# Shaping a minibinder to a Pseudanabaena polymerase beta domain

The target, a DNA polymerase beta domain protein region from Pseudanabaena, presents a greasy helical surface bordered by charged and polar groups. A binder has to cover the hydrocarbon while giving partners to any polar groups it cuts off from water.

Target sequence: MKPLTIEIPESLQQKLIEIANQSNVTVESFILGILDRAAEVPNHSIGTPLKTLIEIQNILTELKPELTDKYHVNQLGIFGSYARGDYNSASDIDILVEYAQKPSLFDLIELQQYLSDRLQMKVDLVTKDGLKPQIKEKILAEVIYL

Starting binder: SEIIEKLKEKMKIFIEKQFDKLIKYAEKRGDYKAVRRIERYKESAMRHFPYYMDEDDLDEEDFIKFVEKQRKDMERFYRRIAKRIDEEYKKNQ

All structures and binding outcomes here are computed predictions, with no experiment behind them. The binder has three helices and 93 residues, so residues numbered above 100 belong to the target. Each step mutates the best design so far, initially the starting binder, and is compared with it.

## Step 1

The predicted outcome of A45I, R47L and E55W is a less stable complex. Isoleucine extends position 45's reach from I109 to L105 and F106, but W55 gives up a salt bridge to K102, and L47 makes no lasting contact. Lost charge pairing or crowding may outweigh the added packing.

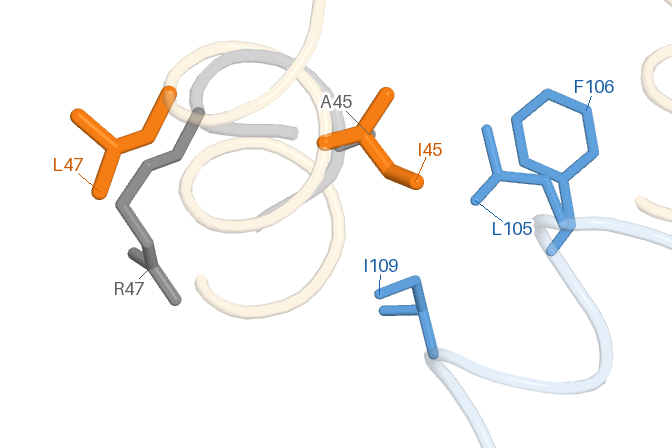
A45I and R47L are shown with L105, F106 and I109, with old side chains gray, new ones orange and target residues blue. These views use one predicted model apiece and draw its polar contacts as dashes; only those that persist from model to model count as bonds in the text.

## Step 2

For S44F, A45W and Y52I, the computed binding verdict is strongly unfavorable. The variant cannot be placed reliably on the target. Large rings replace two small residues facing I109, plausibly overfilling the space, and isoleucine lacks the hydroxyl with which Y52 can hydrogen-bond to the P103 and L105 backbone.

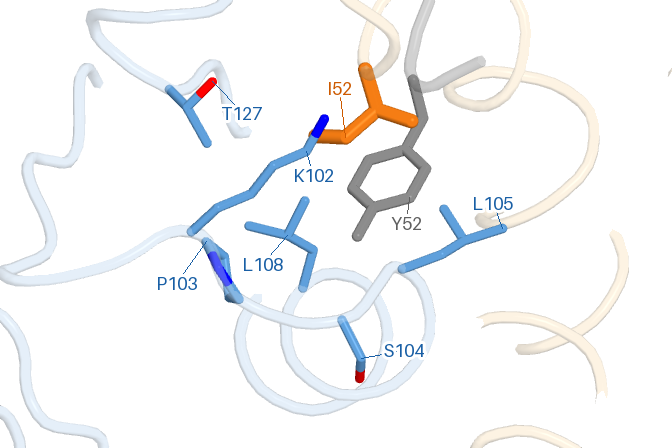
Y52I is overlaid on the earlier pose beside K102, P103, S104, L105 and L108.

## Step 3

Once A45L, Q70G and R84Y are made, the modelled interaction is severely undermined. L45 adds contact with L105 and F106, yet binder I15 and F19 leave F106, as though wedged away. Y84 loses the salt bridge to E110. Position 70 still only grazes F106, but glycine may loosen its helix.

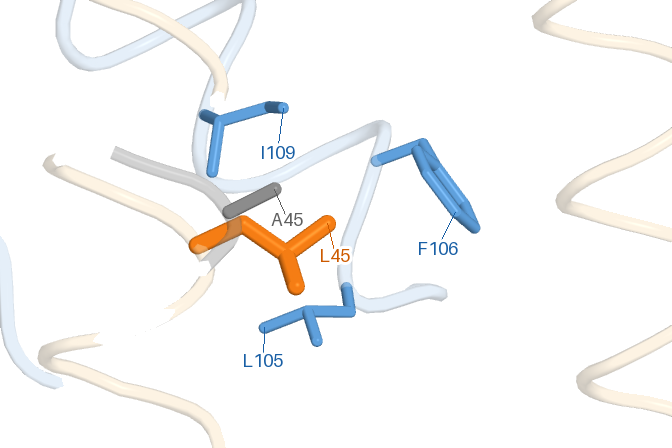
A45L is shown with L105, F106 and I109.

## Step 4

If Y52S, M74L and R80H are applied, binding is expected to go down. S52 keeps only L105 from tyrosine's broad footprint and loses both backbone hydrogen bonds. L74 still meets F106, but H80 no longer pairs with E110. The binder shifts, and its new contacts apparently fail to compensate.

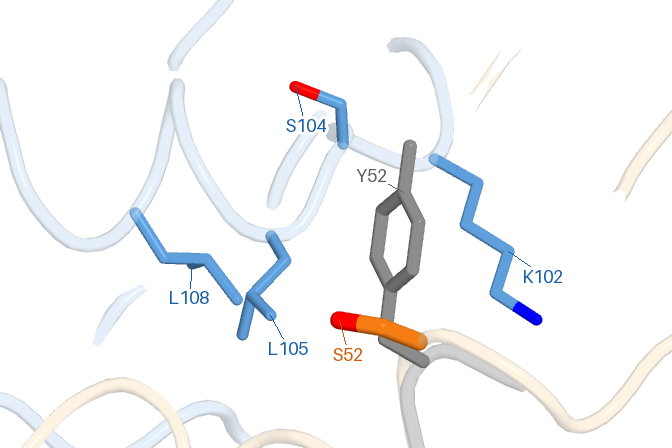
Y52S is shown with K102, S104, L105 and L108.

## Step 5

F19L, E43D and F66V leave the predicted stability of the complex about unchanged. L19 loses F106, neither D43 nor V66 holds a target contact, and binder H48 settles against L108. The F19 contact therefore seems replaceable. These mutations are not carried forward.

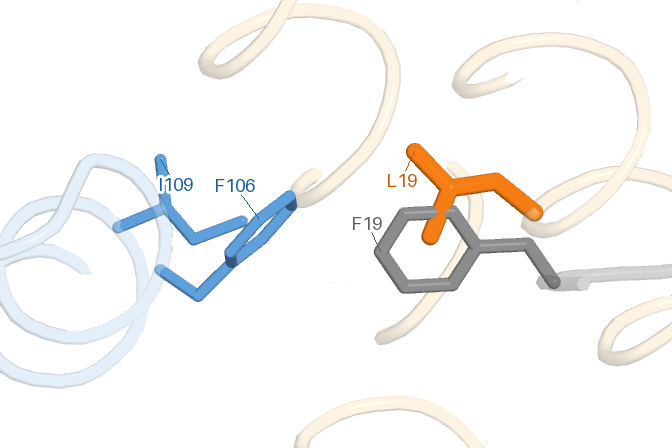
F19L appears with F106 and I109.

## Step 6

Looking at F19Q, M74Q and I81W, the predicted binding verdict is unfavorable. Q19 only brushes F106, while Q74 still lies against it, probably a poor setting for a polar amide. W81 finds no steady partner, and nearby R84 loses its salt bridge to E110.

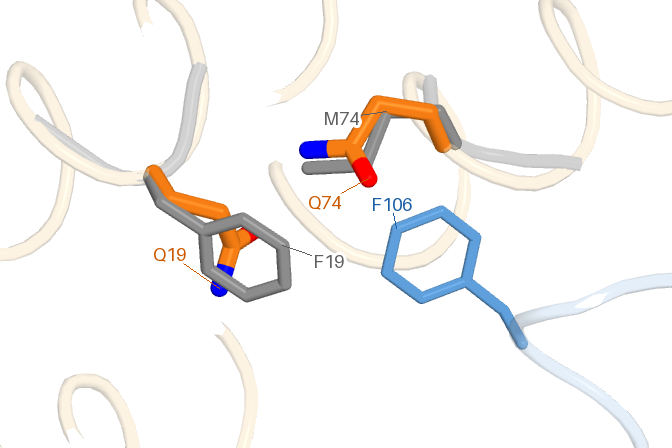
F19Q and M74Q appear with F106.

## Step 7

With R40Q, A45L and D73N in place, the computed interaction is greatly weakened. Q40 loses the hydrogen bond to Q113, and N73 keeps F106 but drops S104. L45 again reaches L105 and F106 while F19 loses F106, suggesting that extra bulk here displaces other packing.

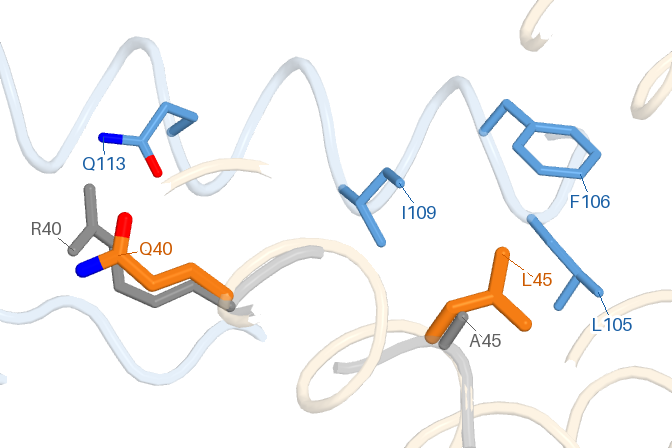
A45L and R40Q are shown with L105, F106, I109 and Q113.

## Step 8

If the binder receives Y41I and D73I, predicted binding falls sharply, and no dependable bound arrangement emerges. Y41 ordinarily spans I109, E110 and Q113, while D73 rests against S104 and F106. Isoleucine may lack both the reach and the polarity these mixed surfaces need.

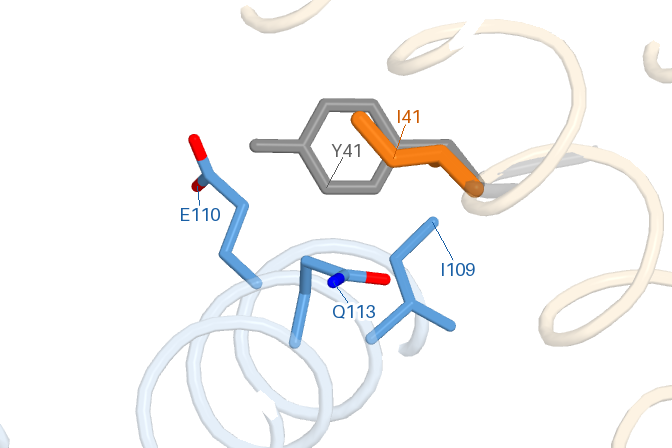
Y41I is overlaid on the earlier pose beside I109, E110 and Q113.

## Step 9

The modelled outcome of Y41V and Y52S is a destabilized complex. V41 retains only I109, and S52 only L105. The binder shifts, with I15 and F19 leaving F106, which suggests that the tyrosines help set its orientation.

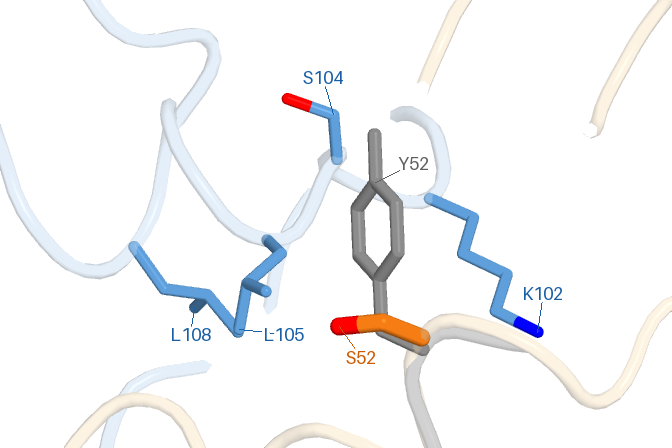
Y52S appears with K102, S104, L105 and L108.

## Step 10

For K28E, R37S and H48F, the predicted binding verdict is favorable. Where histidine only skims the target, F48 lies against L105, L108, I109, Q112 and L125. Covering this largely hydrophobic patch is the likeliest explanation, since positions 28 and 37 make no steady contact, though the effects are not separated. All three mutations enter the best design so far.

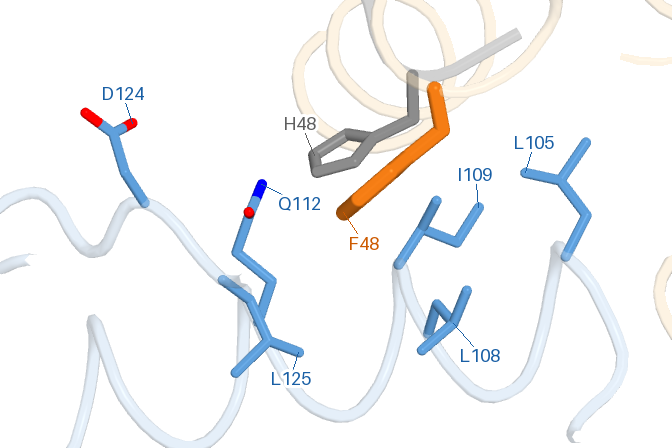
H48F is shown with L105, L108, I109, Q112, D124 and L125.

## Step 11

Once F48Q and F66K are made, the predicted interaction is undermined. Q48 merely grazes L105 and I109, and K66 has no lasting contact. Binder A45 also loses I109, and Y52 loses K102 and L108. Glutamine seems to surrender the ring's packing without gaining a polar partner.

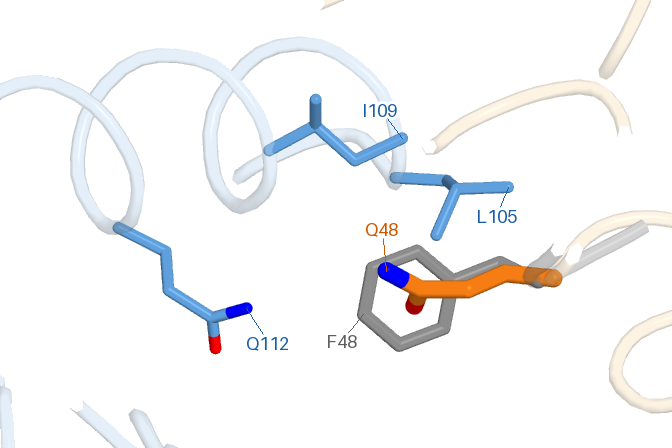
F48Q is shown with L105, I109 and Q112.

## Step 12

If F48K and F66K are applied, binding is expected to go up. K48 keeps contact with L105, forms a salt bridge with D124, and hydrogen-bonds to Q112 and the L125 backbone. Binder F49 gains L105 and D56 pairs with K102, although Y52 loses K102 and K66 brings a like charge near it.

This variant differs from step 11 only at position 48, so lysine outperforms glutamine there, presumably because its hydrocarbon stem suits the greasy patch and its charged tip suits the rim. This becomes the best design so far.

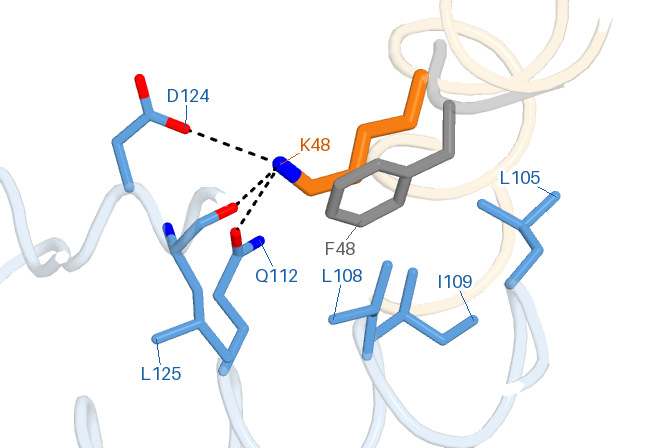
F48K is shown with L105, L108, I109, Q112, D124 and L125.

## Step 13

R36N and K48F are predicted to destabilize the complex greatly. F48 covers L105, L108, I109 and L125 but cannot supply lysine's salt bridge or hydrogen bonds, and binder I15, R40 and F49 lose contacts too. Position 36 has no steady contact either way, pointing tentatively to the loss of lysine.

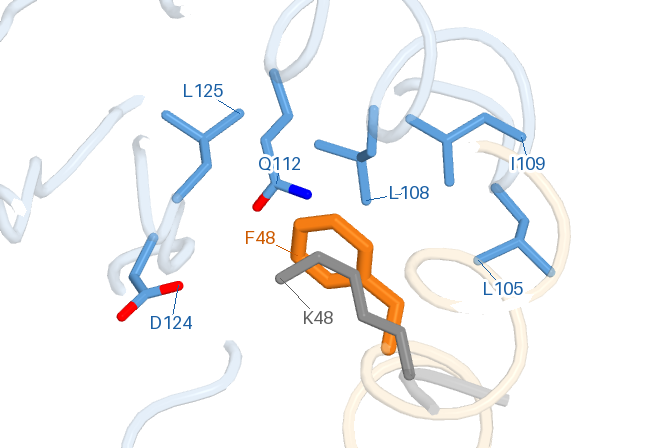
K48F appears with L105, L108, I109, Q112, D124 and L125.

## Step 14

Looking at R36N, Y41L and D59T, the computed binding verdict is unfavorable. L41 keeps I109 and Q113 but loses E110, while positions 36 and 59 stay out of steady contact. Binder S37 gains hydrogen bonds to Q113, apparently too little to offset losing K48's bond to Q112 and the E55 and D56 salt bridges to K102.

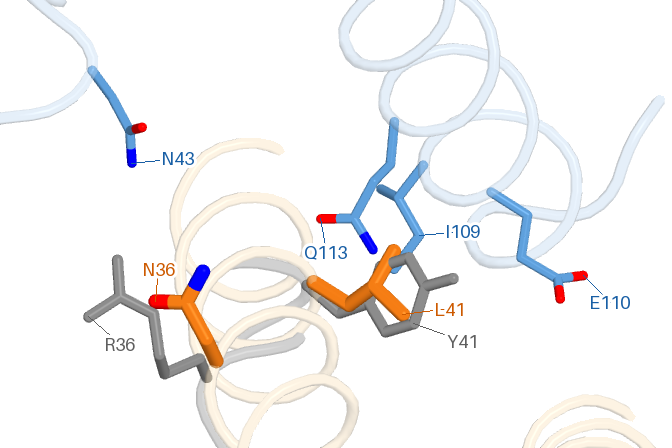
Y41L and R36N appear with the target's N43, I109, E110 and Q113.

## Step 15

After Y41L, K48F and F63Y, the modelled interaction is weakened. L41 again loses E110, F48 touches only L105, L108 and I109, and Y63 holds no target contact. K66 no longer sits close to K102, but any relief seems outweighed by the lost salt bridges from K48 and D56.

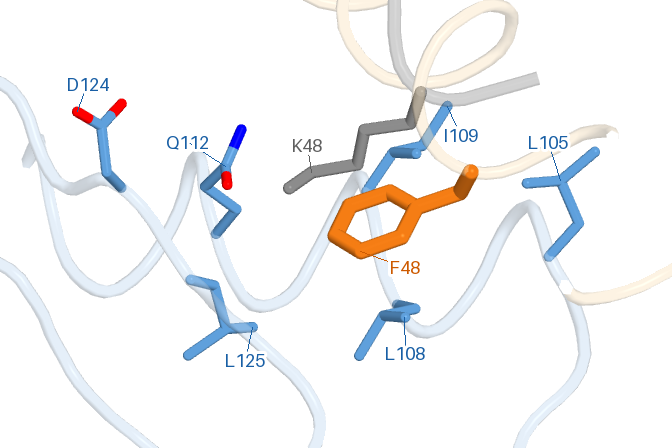
K48F is drawn with L105, L108, I109, Q112, D124 and L125.

## Step 16

If R36H, A45P and Y51F are introduced, predicted binding drops steeply. The bound position is too uncertain to read contacts from. Proline probably disrupts the second helix just where A45 meets I109, though altering Y51, which rests on K132, may contribute, as may the noncontacting position 36.

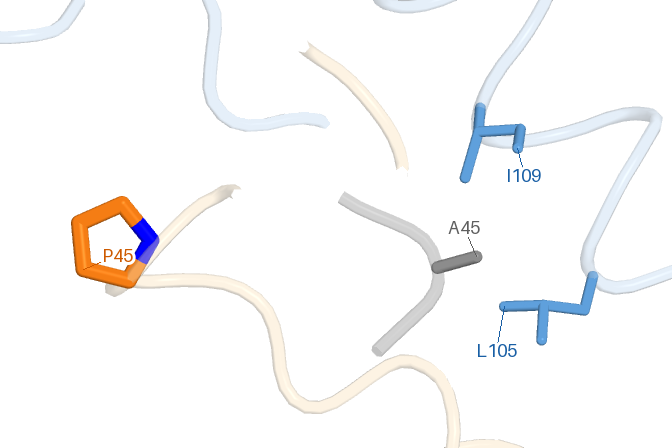
A45P is overlaid on the earlier pose beside L105 and I109.

## Step 17

The computed outcome of D73L and F77W is a much less stable complex. L73 keeps F106 but loses S104, while W77 retains F106 and E110. The binder shifts, separating I15 from F106 and R84 from E110, perhaps to accommodate the larger ring.

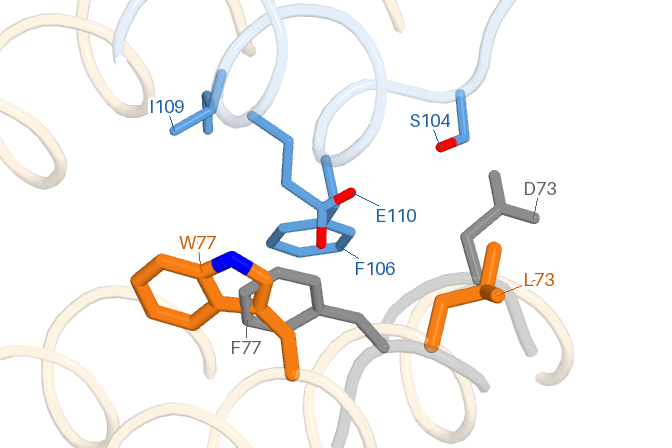
F77W and D73L are shown with S104, F106, I109 and E110.

## Step 18

For Y41L and K48F, the predicted binding verdict is unfavorable. Here L41 keeps all of tyrosine's partners, and binder S37 gains hydrogen bonds to Q113. F48 rests on L105, I109 and Q112 without lysine's polar bonds, which is the more evident cost.

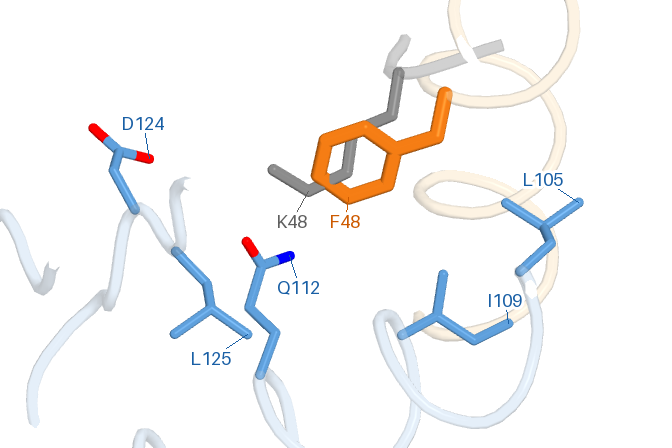
K48F is shown with L105, I109, Q112, D124 and L125.

## The resulting design

The best design overall comes from step 12. It carries K28E, R37S, H48K and F66K, and is predicted to bind far better than the start, with a confidently modelled interface.

Final sequence: SEIIEKLKEKMKIFIEKQFDKLIKYAEERGDYKAVRSIERYKESAMRKFPYYMDEDDLDEEDFIKKVEKQRKDMERFYRRIAKRIDEEYKKNQ

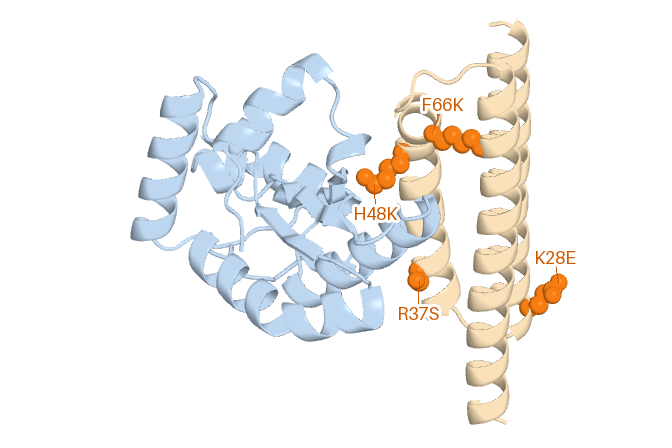
The final complex shows the target in pale blue and the binder in pale orange, with mutated side chains as orange spheres.

## What this target wants

The predictions favor a hydrophobic center with matched polar edges. On the binder's second helix, they favor tyrosine at 41 across I109, E110 and Q113, small residues at 44 and 45 against I109, and tyrosine at 52 bonding to the target backbone. Lysine fares best of the residues tried at 48, touching L105 while reaching Q112, D124 and L125.

Around F106, the preferred design keeps hydrophobic I15, M74 and F77, with F19 seemingly less important and D73 beside S104. At the edges, R80 and R84 pair with E110, and E55 and D56 with K102.

The predictions argue against bulk or proline at 45, shrinking the tyrosines at 41 and 52, crowding F106, and giving up salt bridges for more hydrocarbon. Because the mutations come in groups, most of these single-position preferences remain inferences.